# Side-chain replacements in a minibinder against a phasin domain

A tryptophan projecting from a helix is the most distinctive residue of this site on a phasin domain-containing protein from Streptosporangiaceae. The starting design is a helical minibinder of 79 residues. All structures and binding outcomes here are computed predictions, with no experimental measurements behind them.

Target sequence, possibly a single domain of the protein: MGPFEQIAIDYLIDATRTLDEAASRFASAWETGECVTAEDLSRAAVAQHLRDWWQQVMNQIDVDEAVDIVTAIMESRRAAEAYLISASQLSYGELFTQAMAQARRQAARQFLDSTRHLAEALTGPTSAGRSAPATGPAGGERRA

Starting binder: MSEAEVSKILLKIVRKAREIRGDKAEAKRRVLRELEEYPEIMARGPGRYSRDLLATLIARIPPSAADKLEAYFERKAEE

Predicted structure:
Amino acid sequence: MGPFEQIAIDYLIDATRTLDEAASRFASAWETGECVTAEDLSRAAVAQHLRDWWQQVMNQIDVDEAVDIVTAIMESRRAAEAYLISASQLSYGELFTQAMAQARRQAARQFLDSTRHLAEALTGPTSAGRSAPATGPAGGERRA
Amino acid sequence: MSEAEVSKILLKIVRKAREIRGDKAEAKRRVLRELEEYPEIMARGPGRYSRDLLATLIARIPPSAADKLEAYFERKAEE
């Protein structure tokens, strides 16, 4: 398993842990008769949507072995960008509906932020750091 | 719909989710099927936000919290 797949799995684990914690708080609020706050539900919604973005990445490589993790991430980034453009044009009537829509937008932004350095490393000037470093005396010294 | 009636429905849903151990995706699917039969749940409490989110949370309630929650819903169902 490669390092990029491990990064995606780690994000899936983090989002899943957040959901499990939210489920516990949700049950506790009901048990005590207290209201689950919009903030708690928004955080859970962000984690759920973020887990969905990373699951979409993993599903792409699972159903088509010709798709590598980098390609899957870039396709999911394009989908997240398209979603944010589309969502910016929507109007919502209820406060809680607005909170859920904001959570979905926030998850898309977090996914893009989490994958930005990876995307830049694969499409930007990442070769300067890896292809140019001194390889030490064996690589950098010449007898001429 | 009364709070007691909502509590009876939620109690049923929690119990149905708990019948499925070790497969949270299947438990979530079971909860979604139940929520589709009771659209009034979407009008009350956390169900107002997202059916999918509510089903996810219910499927992930740890056993000790679920025991307490069932006892709570049983009490509310008698009010």

Each variant makes one replacement in the baseline, the best design up to that point, and is compared with it.

## Helix 4 and the preceding loop

Arg60Gln alters a helix 4 residue that touches target Leu19 and forms a salt bridge with target Asp20, close to the like charge of target Arg51. Applied to this binder, it yields a far looser predicted complex. The variant has no reliable binding mode, so glutamine may be a poor fit between these charged neighbours.

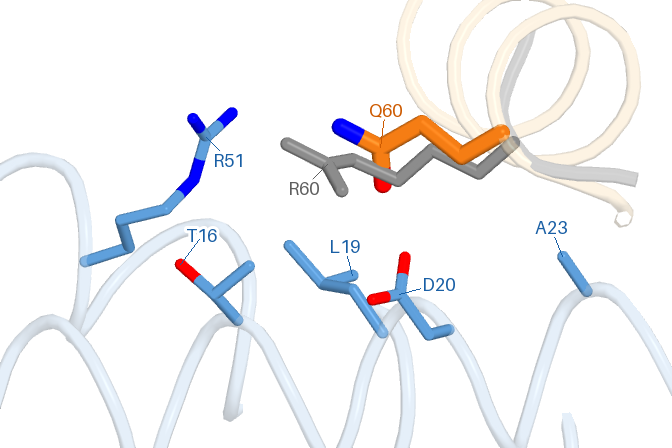
Arg60Gln on the baseline pose, with the old side chain gray, the new one orange, and target residues including Leu19, Asp20 and Arg51 blue. The close-ups each come from a single predicted structure, whose polar contacts are dashed; the discussion ignores those that don't recur across predictions.

Tyr49Met changes a loop residue resting against target Leu41 and Phe96. It appears to improve predicted binding. Methionine keeps Leu41 and exchanges Phe96 for target Phe26, suggesting that a flexible nonpolar chain suits this hydrophobic patch better than a rigid ring. The variant becomes the baseline.

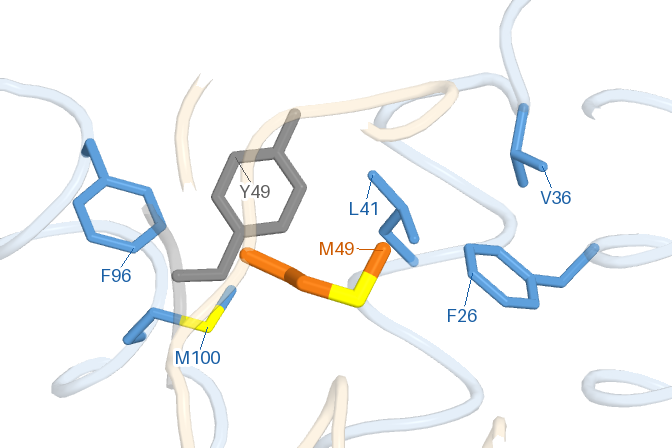
Tyr49Met with target Phe26, Leu41 and Phe96.

Pro46Ser lies in the same loop, where proline now meets target Phe26, Ala29 and Trp30 and makes a backbone hydrogen bond with target Val36. When introduced, it greatly impairs predicted binding. Serine holds no persistent contact, the binder moves, and binder Arg48 leaves target Phe96. The proline ring probably supplies both nonpolar surface and a stiff loop.

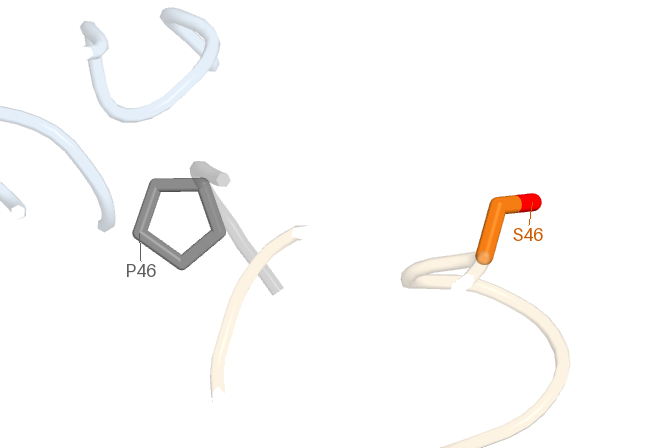
Pro46Ser with the baseline binder superposed on the variant's pose, no target residue being near enough to draw.

Arg60His replaces the arginine that pairs with target Asp20 beside target Arg51. Predicted binding afterwards is stronger. Histidine touches target Thr16 and Leu19 and hydrogen-bonds to both Asp20 and Arg51. Elsewhere, binder Lys24 and Arg48 gain salt bridges with target Asp20 and Glu94, respectively. Binder Lys28 nears the like charge of Arg51, and binder Lys68 and Leu69 lose contact with target Glu31.

Glutamine also removed the positive charge, so relief of repulsion is not a sufficient explanation. The compact ring, able to donate and accept hydrogen bonds, probably matters. His60 is carried forward.

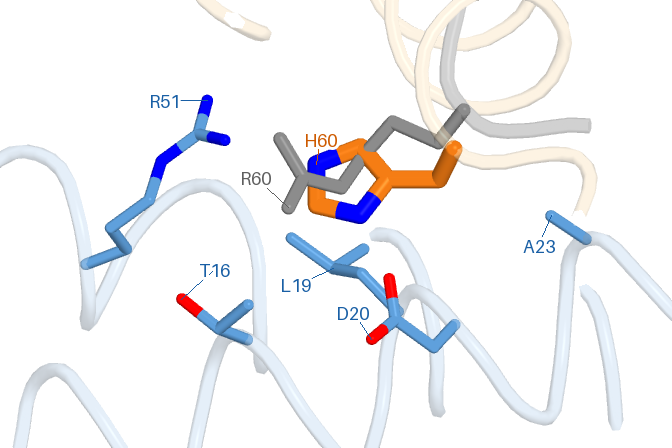
Arg60His with target Thr16, Leu19, Asp20 and Arg51.

## The nonpolar face of helix 4 and the following loop

Leu57Arg replaces a leucine seated against target Ala22, Ala23 and Phe26. Its predicted consequence for complex formation is a large loss. No dependable pose emerges, plausibly because a long, charged side chain is forced against a nonpolar surface.

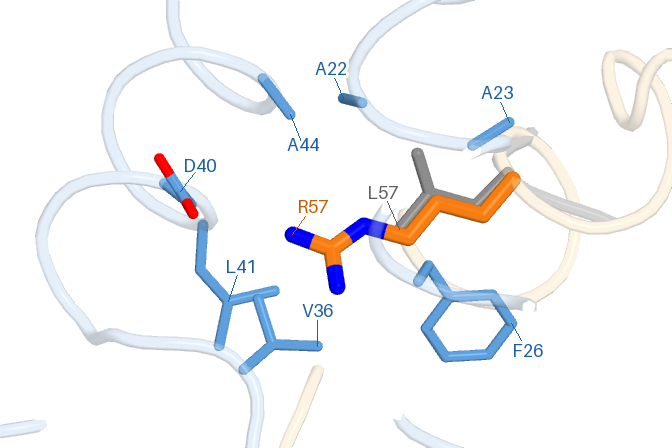
Leu57Arg on the baseline pose, with target Ala22, Ala23 and Phe26.

Ile58Asp changes a residue that only grazes target Phe26. It yields a much looser binder in the prediction, with no well-defined complex. So marginal a contact does not explain this, although aspartate could disturb the helix or the binder's own core.

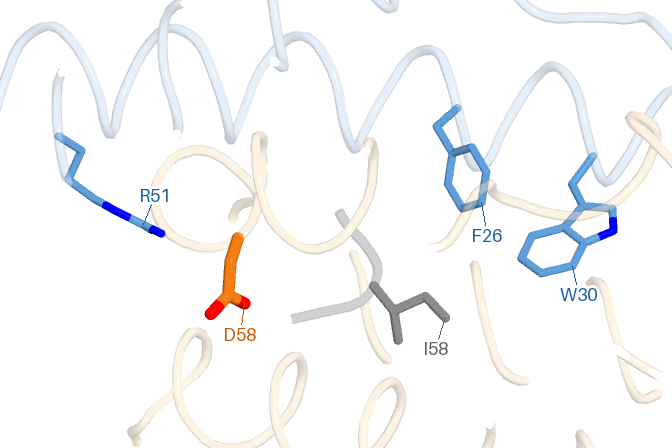
Ile58Asp on the baseline pose, with target Phe26 and Trp30.

Leu57Ala shortens the side chain that covers target Ala22, Ala23 and Phe26. It appears to impair predicted binding severely, and the binder's placement becomes uncertain. Nonpolar character alone seems insufficient, since a methyl group would leave most of the space empty.

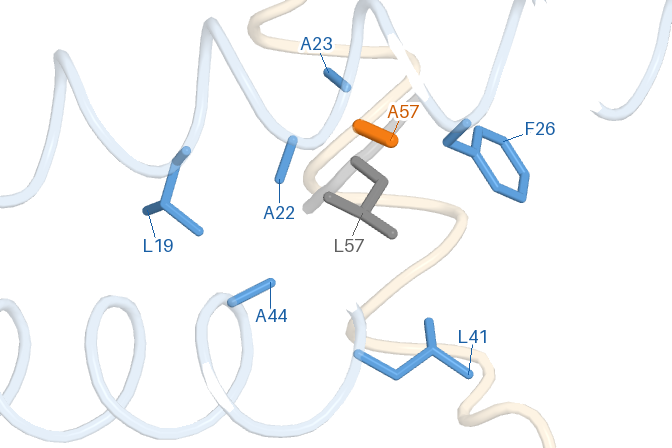
Leu57Ala on the baseline pose, with target Ala22, Ala23 and Phe26.

Leu53Glu acts one turn earlier, where leucine lies over target Ala44 and Ala45. When introduced, it sharply impairs modelled binding. No convincing complex forms, probably because the alanines offer a carboxylate nothing to replace the water it must shed.

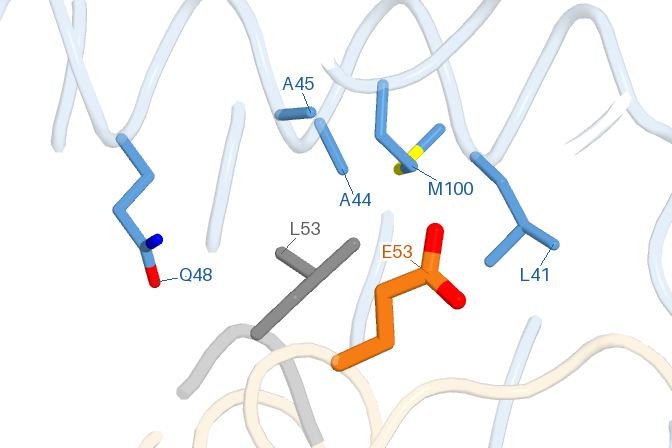
Leu53Glu on the baseline pose, with target Leu41, Ala44 and Ala45.

Ile61Phe enlarges a loop residue that touches target Ala27. Computed binding is far weaker. Phenylalanine meets target Ala23 instead, while the backbone bond from binder Pro46 to target Val36 and the salt bridge from binder Arg48 to target Glu94 disappear. Binder Lys28 also leaves target Arg51. The bulky ring may displace the binder enough to break distant contacts.

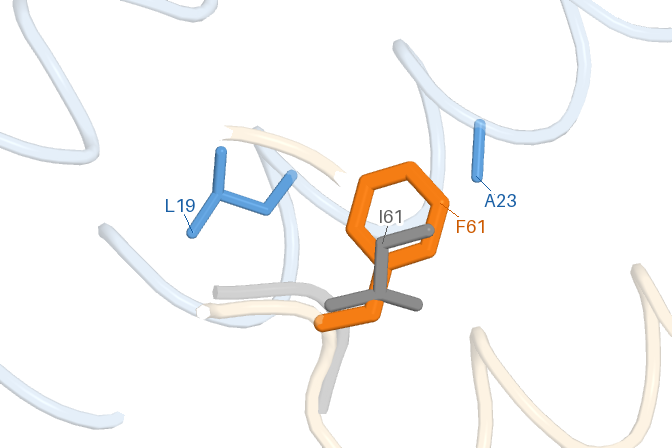
Ile61Phe with target Leu19 and Ala23, the baseline binder superposed on the variant's pose.

Leu57Val puts a shorter, β-branched residue in place of the leucine facing target Ala22, Ala23 and Phe26. The predicted consequence is a large loss of binding. The pose is unreliable, which may reflect valine's lesser reach and weaker preference for helices.

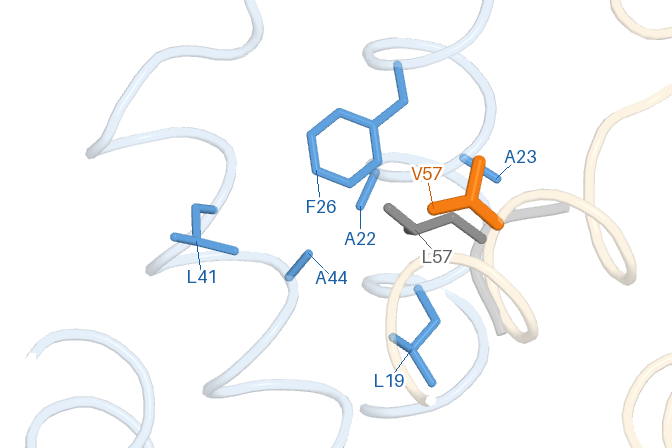
Leu57Val with target Ala22, Ala23 and Phe26.

## Helix 5 and the neighbouring contacts

Phe73Met removes a helix 5 ring that lies against target Trp30. It yields a much looser predicted complex. Methionine still touches Trp30 and binder Leu53 gains target Leu41, but the backbone bond between binder Pro46 and target Val36 is lost. These changes explain the size of the effect only partly; a rigid aromatic partner may hold the tryptophan region in better register.

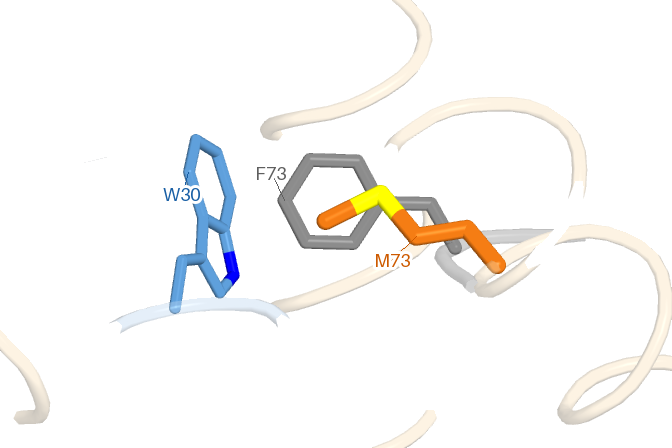
Phe73Met with target Trp30.

Ile61Trp places the largest side chain where isoleucine meets target Ala27. It appears to impair predicted binding heavily. No credible pose remains, and together with the phenylalanine result this suggests too little room for an aromatic ring.

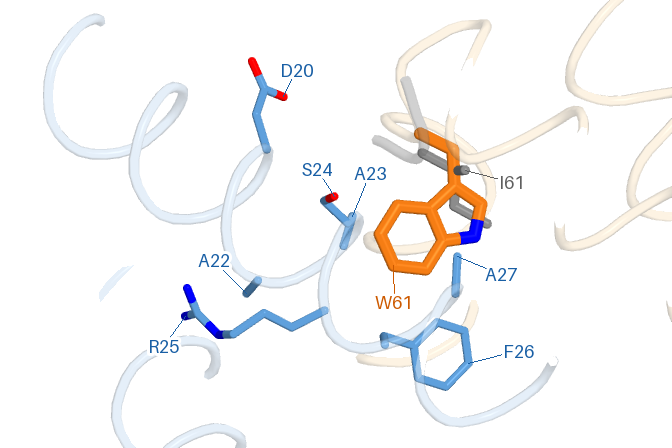
Ile61Trp on the baseline pose, with target Ala23, Ser24 and Ala27.

Leu57Gln substitutes a neutral polar residue of similar size for the leucine against target Ala22, Ala23 and Phe26. When introduced, it greatly impairs predicted binding, leaving the complex poorly defined. Taken with arginine, alanine and valine, this implies that the position needs both leucine's shape and its hydrophobicity.

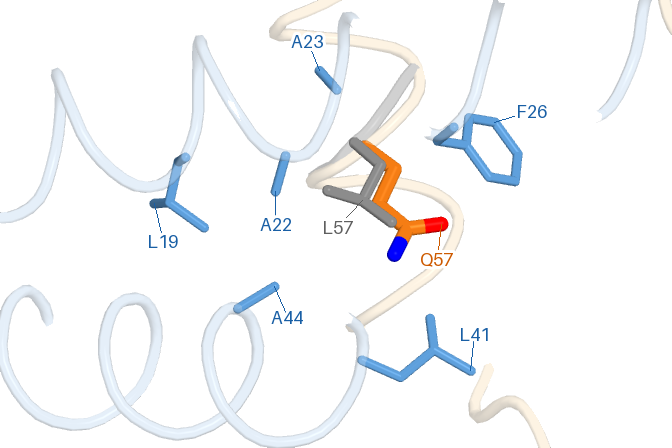
Leu57Gln on the baseline pose, with target Ala22, Ala23 and Phe26.

Ala65Glu adds a charge in helix 5, where alanine just brushes target Ala27. Predicted binding is about the same. Glutamate reaches target Ser24 but approaches the like charge of target Glu31, to which binder Leu69 gains a backbone hydrogen bond. These effects may cancel, and the baseline keeps alanine.

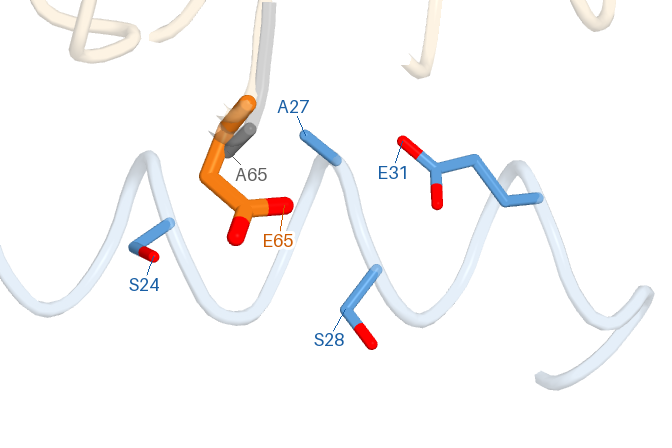
Ala65Glu with target Ser24, Ala27 and Glu31.

Leu53Ala trims the leucine that covers target Ala44 and Ala45. The predicted consequence for complex formation is a large loss. As with glutamate, the binder finds no trustworthy placement. The target's small side chains probably leave the binder to supply the nonpolar bulk.

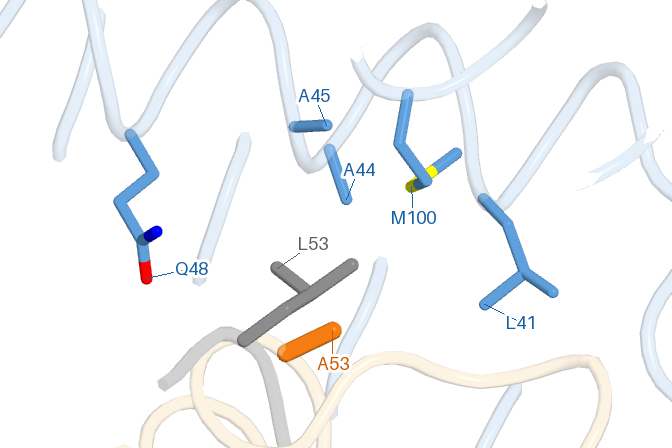
Leu53Ala on the baseline pose, with target Leu41, Ala44 and Ala45.

## Helix 1 and the loop beside target Trp30

Leu10Met changes a helix 1 residue in contact with target Trp30. It yields a tighter binder in the prediction. Methionine keeps this contact, binder Val6 joins it, and binder Tyr72 gains a hydrogen bond to the Trp30 backbone. Binder Leu69 also gains a backbone hydrogen bond to target Glu31. The unbranched chain may let neighbouring residues close around the indole ring. This variant becomes the baseline.

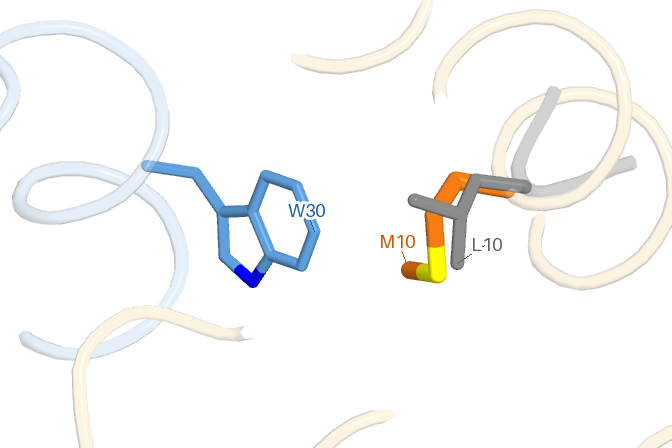
Leu10Met with target Trp30.

Pro46Arg replaces the proline that touches target Phe26, Ala29, Trp30 and Val36 and is hydrogen-bonded to the Val36 backbone. It appears to impair predicted binding. Arginine retains only Trp30, which loses its contact with binder Val6 and its hydrogen bond with binder Tyr72. Like serine, arginine seems unable to reproduce proline's compact fit, although its long chain preserves some contact.

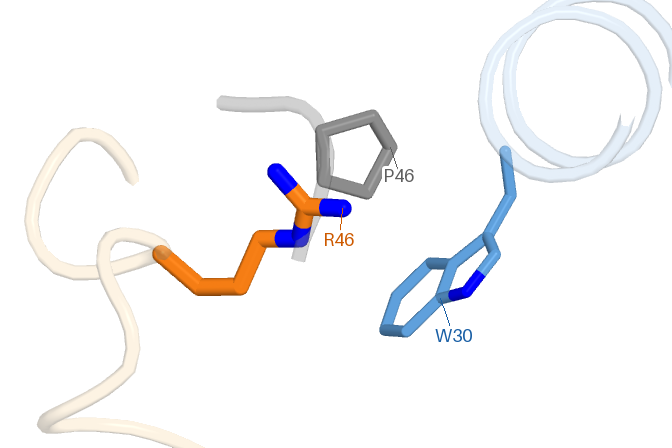
Pro46Arg with target Trp30, the baseline binder superposed on the variant's pose.

## The complete interface

The best design combines Tyr49Met, Arg60His and Leu10Met. It is predicted to bind far better than the starting design, with a well-defined modelled interface.

Final binder: MSEAEVSKIMLKIVRKAREIRGDKAEAKRRVLRELEEYPEIMARGPGRMSRDLLATLIAHIPPSAADKLEAYFERKAEE

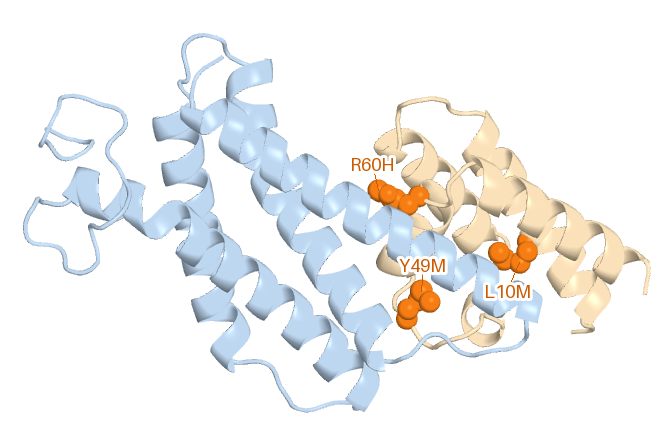
The final complex, with the target pale blue, the binder pale orange and the replaced side chains as orange spheres.

The predictions favor a closely fitted nonpolar centre. Binder Leu57 covers target Ala22, Ala23 and Phe26, and binder Leu53 covers target Ala44 and Ala45. Flexible Met49 reaches target Phe26 and Leu41, while compact Pro46 supports the backbone bond to target Val36. Around target Trp30, methionine is favored at binder position 10 and phenylalanine at 73, assisted by binder Val6, Leu69 and Tyr72.

At the polar edge, the predictions favor histidine at binder position 60, bridging target Asp20 and Arg51. Binder Asp52 and Thr56 hydrogen-bond to target Gln48, although no variant tests their contribution. Binder position 65 tolerates glutamate without predicted benefit.

On the binder, the predictions disfavor smaller, polar or charged residues at 53 and 57, aspartate at 58, glutamine at 60, aromatic bulk in place of Ile61, and the loss of either the Pro46 or the Phe73 ring.